Q: What surface does this antibody Fv cover on its target, a DUF4375 domain-containing protein from Pseudomonadota?

Target: MMLDLETWLIDTGAVVLQKLNDEGADSLSPAESGVYWMWWIDYAVRNSGSFGPLQDVGSTAISDLIAFSERTGLTRLAAWLDSAADESTFCKSYLEHFDEACSELRDVYCADVR

Starting design: VH: QVQLQESGPGLVKPSETLSLTCTVSGGSVSDKGLSWGWIRQPPGKGLEWIGSIIFSIITNYNPSLKSRVTISVDTSKNQFSLKMNSMTAADTAVYYCARDGLTLFRKREVGQGIAFAYWGQGTLVTVSS VL: QSALTQPPSVSGAPGQRVAISCTGSSALIGDLTAVHWYQQLPRTAPKLLIYGNDKRPSGVPDRFSGSQSGTSASLVITGLQPEDEADYFCQSTDRDTLAVVFGTGTKVTVL

The predicted pose of the binder on its target:
Amino acid sequence: MMLDLETWLIDTGAVVLQKLNDEGADSLSPAESGVYWMWWIDYAVRNSGSFGPLQDVGSTAISDLIAFSERTGLTRLAAWLDSAADESTFCKSYLEHFDEACSELRDVYCADVR
Amino acid sequence: QVQLQESGPGLVKPSETLSLTCTVSGGSVSDKGLSWGWIRQPPGKGLEWIGSIIFSIITNYNPSLKSRVTISVDTSKNQFSLKMNSMTAADTAVYYCARDGLTLFRKREVGQGIAFAYWGQGTLVTVSS
Amino acid sequence: QSALTQPPSVSGAPGQRVAISCTGSSALIGDLTAVHWYQQLPRTAPKLLIYGNDKRPSGVPDRFSGSQSGTSASLVITGLQPEDEADYFCQSTDRDTLAVVFGTGTKVTVL
Repeated sequence: MMLDLETWLIDTGAVVLQKLNDEGADSLSPAESGVYWMWWIDYAVRNSGSFGPLQDVGSTAISDLIAFSERTGLTRLAAWLDSAADESTFCKSYLEHFDEACSELRDVYCADVR
Repeated sequence: QVQLQESGPGLVKPSETLSLTCTVSGGSVSDKGLSWGWIRQPPGKGLEWIGSIIFSIITNYNPSLKSRVTISVDTSKNQFSLKMNSMTAADTAVYYCARDGLTLFRKREVGQGIAFAYWGQGTLVTVSS
Repeated sequence: QSALTQPPSVSGAPGQRVAISCTGSSALIGDLTAVHWYQQLPRTAPKLLIYGNDKRPSGVPDRFSGSQSGTSASLVITGLQPEDEADYFCQSTDRDTLAVVFGTGTKVTVL
């Protein structure tokens, strides 16, 4: 049974964060890096309703995930993340857009690590 | 059913290091985005968050305590621990371990943060000569 | 210094309504924040009473309700009962630092 996307990101993020901790950032595939960046954005928004938590770690997460999404044709994720320039509006509408945009990331990740 | 149990010394001398362990049963300390926290309460006073750990890796600490606190996880024993250096009489308190209620809630709201739904019984730590 | 301020005590007769305020900076209570409430009976661990401003965990009676407006949150107990005599703490997370902050605590006395 496929998990909902919030649960998928939490579970997959745990795997990626552990890999980064054990083997370093150079060990991550592009899709794994995408999960890492999305995990940080999700962590910040759900925990604080802001990008404040990204100031120390994950400070490039949004721009890096945008660049990744554009390179790989994840058009819904890229368009949604472009709207993050307006932090307040992005955070207020986060739950309305998360599933559609994050599903593109899951599809790329599942294809990559298979 | 998830249960948490604090263990450690009840008496610590001034300037020494406190070490407490929380043993988790009915669940895994490495579960899926859950936050595990330490909270203390001086006798007759309020609650003070000490720190939390997520995924056994990401720690966040109370800024007023950060310089002397370390929280860590031992996945093989299904435990997480608190180490607090340079104890003083002001650190005398009941110490609680606690877990996030994330798995009991519907989808998490924006800005919800940590809500501690599971608590240990607490252990009194007295700092005295 | 981030702080969540509560009245030190409130009281009411059985059956009455009491309200407990919790106030803080906009980083602690405001847009895109959440306030949680805990009940602590004497010599026991805190129990989660309200989460996400206004949601009750299973087993919490509906006479407990929460709300948030501006930089203030409120816990309301209607139909006050003797077993409601306890300490009550609000709690939120600082939007900038992720520090968890508990309120100063309120003792509810049932007269």

A: A mostly helical face, including Asp11 to Asn21, Trp39 to Pro53, and Cys91 to Leu95. Numbering is sequential along each chain; binder residues are marked VH or VL, and the rest are the target's. All structures and outcomes here are computed predictions, untested by experiment.

Q: The first mutant has proline in place of VH Lys32, arginine in place of VH Lys107 and glutamine in place of VH Glu109. The old residues respectively salt-bridge Asp11, graze Glu6, and graze Arg46 and Leu95. Which describes it better: stronger than the start, or weaker?

A: Stronger, by prediction, and all three substitutions carry forward. The proline rests on Ile10 and Ala14, the other two stay peripheral, and VH Val110 loses Tyr94 and Leu95. Nonpolar packing may outweigh an exposed salt bridge, but no substitution is isolated.

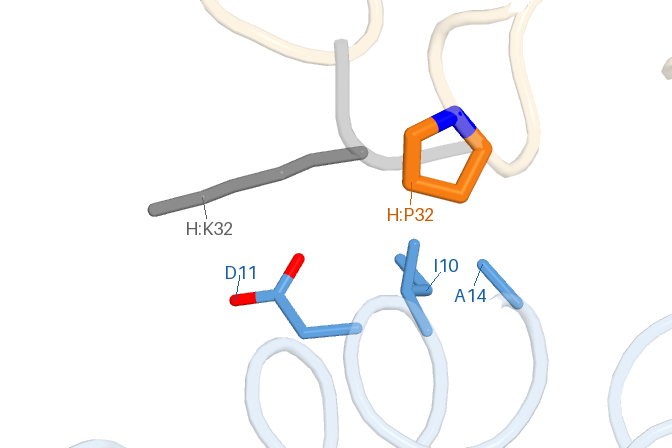
Proline in place of VH Lys32 beside Ile10, Asp11 and Ala14, with the old side chain gray, the new orange and target residues blue. These views use one predicted model apiece and draw its polar contacts as dashes; a bond that most other predictions lack is treated as absent in the text.

Q: Take valine in place of VH Ile54, serine in place of VH Arg108 and methionine in place of VH Ile114. The isoleucines respectively contact Tyr43 and brush Asn47; the arginine salt-bridges Glu6 and Asp42 and contacts Arg46. Would this mature affinity?

A: No, predicted affinity erodes, so the mutant is dropped. Valine keeps Tyr43, serine only skims Leu95, and methionine has no stable contact. The lost salt bridges are a plausible cause.

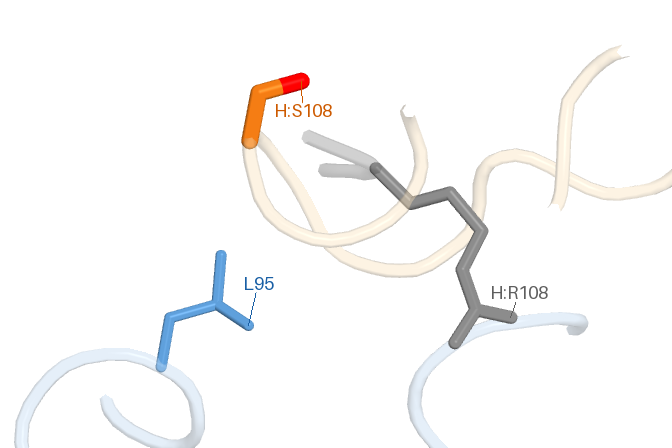
Serine in place of VH Arg108 near Leu95, with the old binder overlaid on the new pose.

Q: Consider tyrosine in place of that same VH Arg108, phenylalanine in place of VH Val110, which touches Val45 and Cys91, and methionine in place of VL Leu98, which touches Pro53. Briefly, the effect on binding?

A: Severely impaired, in the prediction, and none is kept. No reliable pose emerges, so contacts cannot explain it, though lost charge and added bulk are suspects.

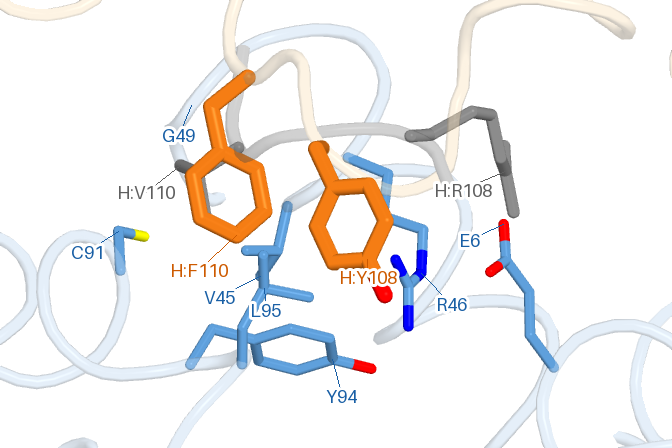
Phenylalanine in place of VH Val110 and tyrosine in place of VH Arg108, with Glu6, Val45, Arg46 and Cys91.

Q: Now glutamine in place of the salt-bridging VH Arg108, aspartate in place of VH Gln112 and tyrosine in place of VH Gly113. The latter two originals bond backbone to backbone with Arg46, the glycine also with Asn47. Stronger or weaker than the best design so far?

A: Far weaker, as modelled, and set aside. The salt bridges and those backbone bonds disappear, as does VH Gly111's bond to Val45, while tyrosine leans on Asn47. The loop probably no longer seats closely.

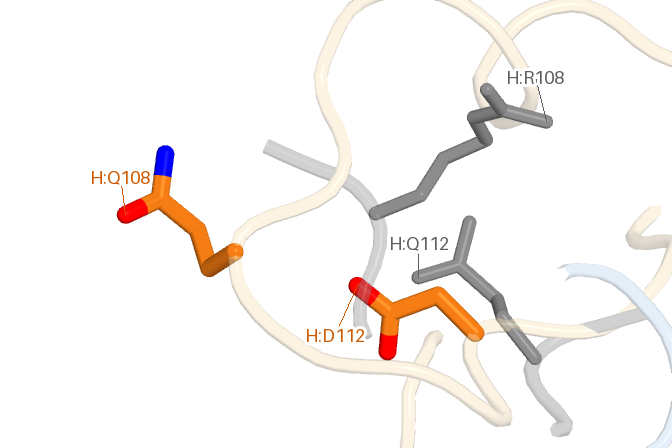
Glutamine in place of VH Arg108 and aspartate in place of VH Gln112, with the old binder overlaid on the new pose.

Q: What about asparagine in place of VH Phe55, which lies against Ala14 and Leu17? Is that better described as a stronger binder or a weaker one?

A: A stronger one, by prediction, and it becomes the best design so far. Asparagine keeps Ala14, while VH Ile57 gains Leu17, Gln18 and Asn21. Removing the ring may let that neighbour settle against the helix.

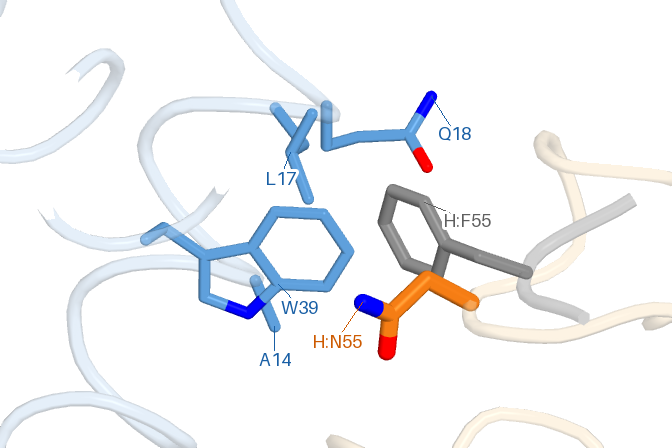
Asparagine in place of VH Phe55, with Ala14, Leu17, Gln18 and Trp39.

Q: Would proline in place of VH Ile58, which nestles against Leu17, Trp39 and Trp40, count as affinity-maturing?

A: No, it erodes computed affinity, so isoleucine stays. Proline makes no lasting contact, VH Asn55 loses Ala14, and VH Ile57 trades Gln18 and Asn21 for the tryptophans. Proline likely reaches too little of this hydrophobic patch and may distort the loop.

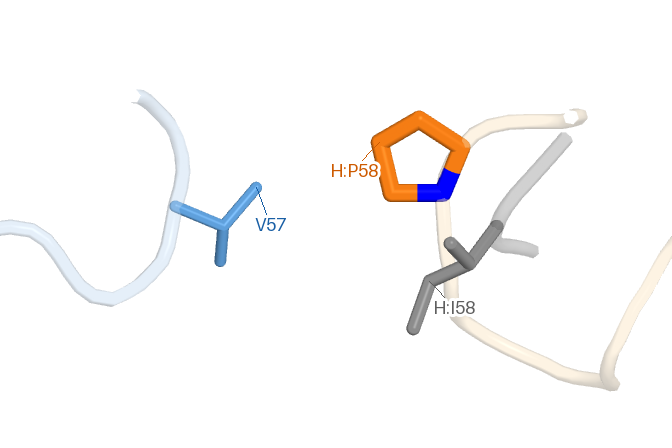
Proline in place of VH Ile58, with the target's Val57 and the old binder overlaid on the new pose.

Q: And leucine in place of VH Ile58, on that same patch: what happens to binding?

A: Essentially no predicted effect, and isoleucine remains. Leucine holds both tryptophans and exchanges Leu17 for Tyr43, apparently an even trade.

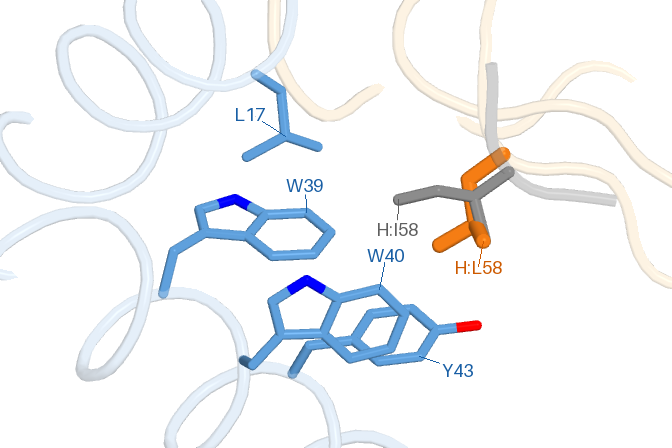
Leucine in place of VH Ile58, with Leu17, Trp39, Trp40 and Tyr43.

Q: With threonine in place of VL Asp94, which has no consistent target contact, is the binder stronger or weaker?

A: Neither; it is modelled about on par and is not adopted. Threonine just brushes Ser48, suggesting a peripheral position. A salt bridge from VH Arg107 to Asp99 and a hydrogen bond from VL Arg95 to Ser48 vanish without evident cost.

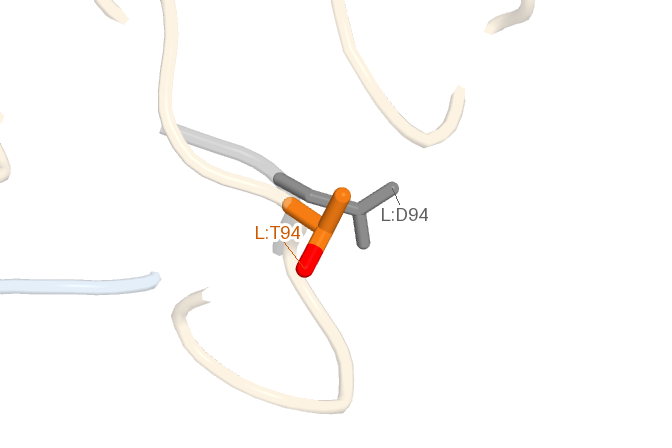
Threonine in place of VL Asp94.

Q: Which fits tyrosine in place of VH Asn60, a hydrogen-bond partner of Tyr43: stronger or weaker?

A: Neither; it is expected to bind equivalently, so asparagine stays. The new ring rests against Tyr43, perhaps compensating for the hydrogen bond, while VL Leu98 loses Asn47 and Ser48.

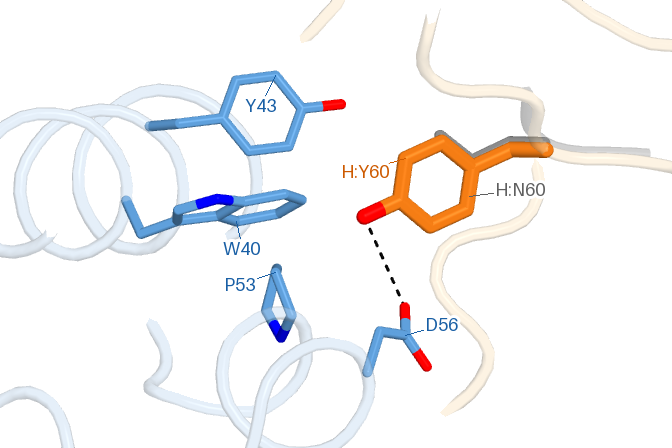
Tyrosine in place of VH Asn60, with Trp40, Tyr43, Pro53 and Asp56.

Q: Take phenylalanine in place of VH Asn55, leucine in place of VH Ile58 and histidine in place of VL Leu32. The originals respectively touch Ala14; Leu17 and both tryptophans; and Cys91 and Lys92. Does affinity mature?

A: No, predicted affinity falls sharply, and none carries forward. Phenylalanine meets Leu17, leucine keeps only Trp40, and histidine adds Gly49 to the old contacts. VH Pro32 loses Ile10 and Asp11, and VH Ile57 loses Leu17. Restoring the ring probably unsettles packing along that helix, though histidine may contribute.

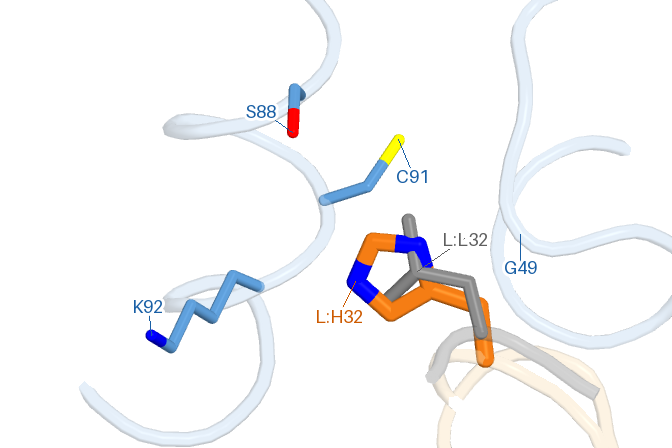
Histidine in place of VL Leu32, with Gly49, Ser88, Cys91 and Lys92.

Q: In brief, what does lysine in place of VH Arg107, which salt-bridges Asp99, do to binding?

A: Nothing appreciable, as computed, and arginine is retained. Lysine loses the bridge but hydrogen-bonds to Glu6 through its backbone, so that bridge seems dispensable.

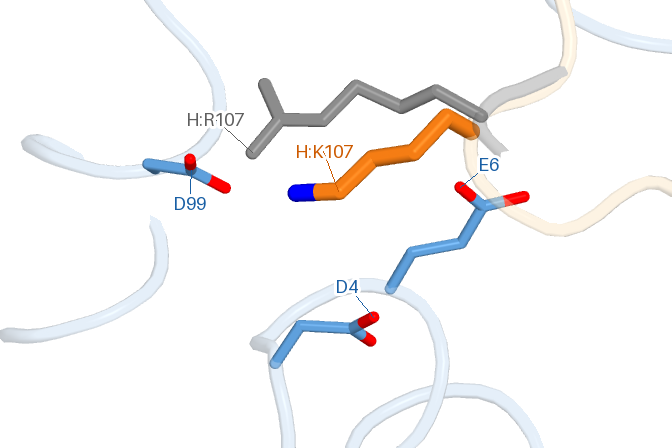
Lysine in place of VH Arg107, with Asp4, Glu6 and Asp99.

Q: Is the mutant with leucine in place of VH Ile54, which sits against Tyr43, stronger or weaker?

A: Predicted to be about level, so it is not kept. Leucine touches Trp39 as well as Tyr43; either aliphatic shape appears to suit this aromatic surface.

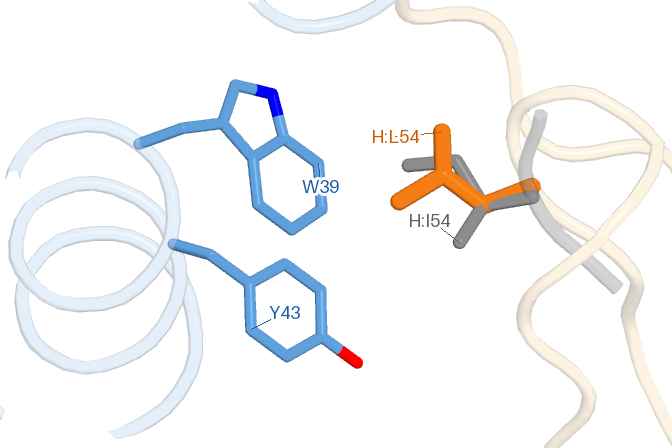
Leucine in place of VH Ile54, with Trp39 and Tyr43.

Q: Consider glycine in place of VH Asn55, alanine in place of VH Gly111 and tyrosine in place of VH Gly113. The asparagine touches Ala14; both original glycines bond to Arg46's backbone, VH Gly111 also to Val45's. A stronger binder or a weaker one?

A: A much weaker one, by prediction, and it is discarded. There is no trustworthy pose to explain why. Side chains at the glycines may obstruct the loop's close approach, but the three effects cannot be separated.

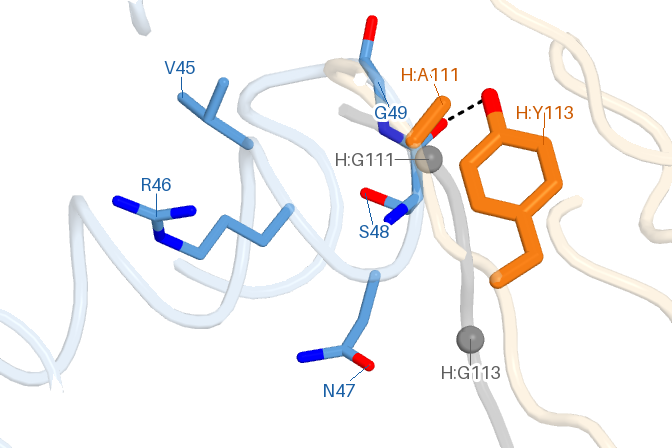
Alanine in place of VH Gly111 and tyrosine in place of VH Gly113, with Val45 through Gly49.

Q: Would valine in place of VL Arg95, which hydrogen-bonds to the backbone of Ser48 and Gly49, mature affinity?

A: No, predicted affinity stays flat, and arginine remains. Valine lies against Ser48, VL Leu98 loses that contact, and VL Leu32 gains Gly49. New packing may offset the lost bonds.

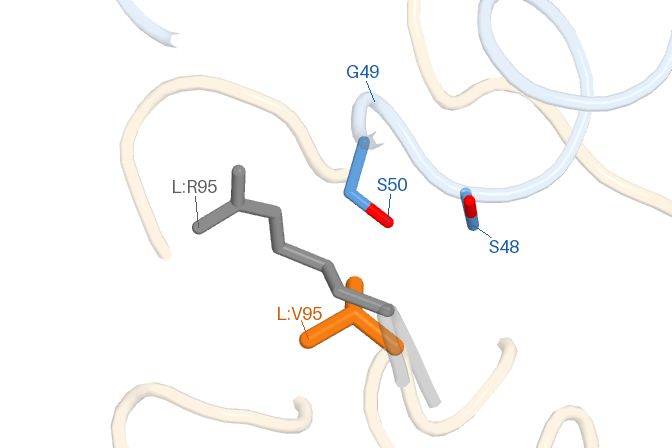
Valine in place of VL Arg95, with Ser48, Gly49 and Ser50.

Q: Which design is best overall?

A: The one carrying VH Pro32, VH Asn55, VH Arg107 and VH Gln109, predicted to bind far better than the start, with a confidently modelled interface.

Final design: VH: QVQLQESGPGLVKPSETLSLTCTVSGGSVSDPGLSWGWIRQPPGKGLEWIGSIINSIITNYNPSLKSRVTISVDTSKNQFSLKMNSMTAADTAVYYCARDGLTLFRRRQVGQGIAFAYWGQGTLVTVSS VL: QSALTQPPSVSGAPGQRVAISCTGSSALIGDLTAVHWYQQLPRTAPKLLIYGNDKRPSGVPDRFSGSQSGTSASLVITGLQPEDEADYFCQSTDRDTLAVVFGTGTKVTVL

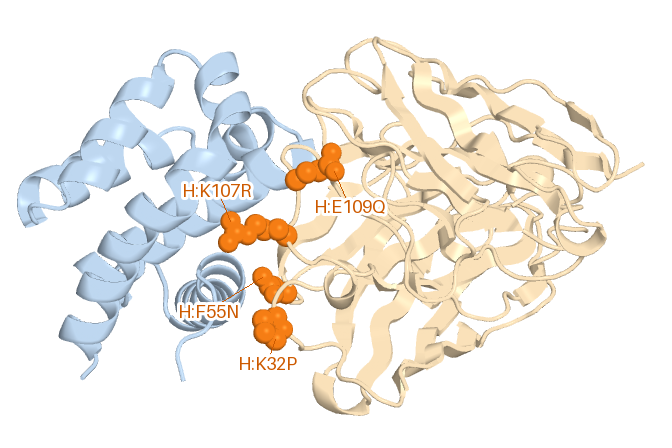
The whole final complex, with the target pale blue, the binder pale orange and side chains that differ from the start as orange spheres.

Q: What does this target want from a binder?

A: The predictions favor arginine at VH 108, pairing with Glu6 and Asp42, a compact valine at VH 110, and glycines at VH 111 and 113, where the loop bonds to the backbone of Val45 and Arg46. That evidence comes only from combined substitutions, as does the support for VH Pro32 against Ile10 and Ala14.

Single substitutions favor asparagine over phenylalanine at VH 55, and isoleucine or leucine at VH 58 against the tryptophans. VH 54, 60 and 107 and VL 94 and 95 each tolerate an alternative without gain. The predictions argue against proline at VH 58 and, less certainly, against removing the charge at VH 108 or adding bulk to the loop that follows it.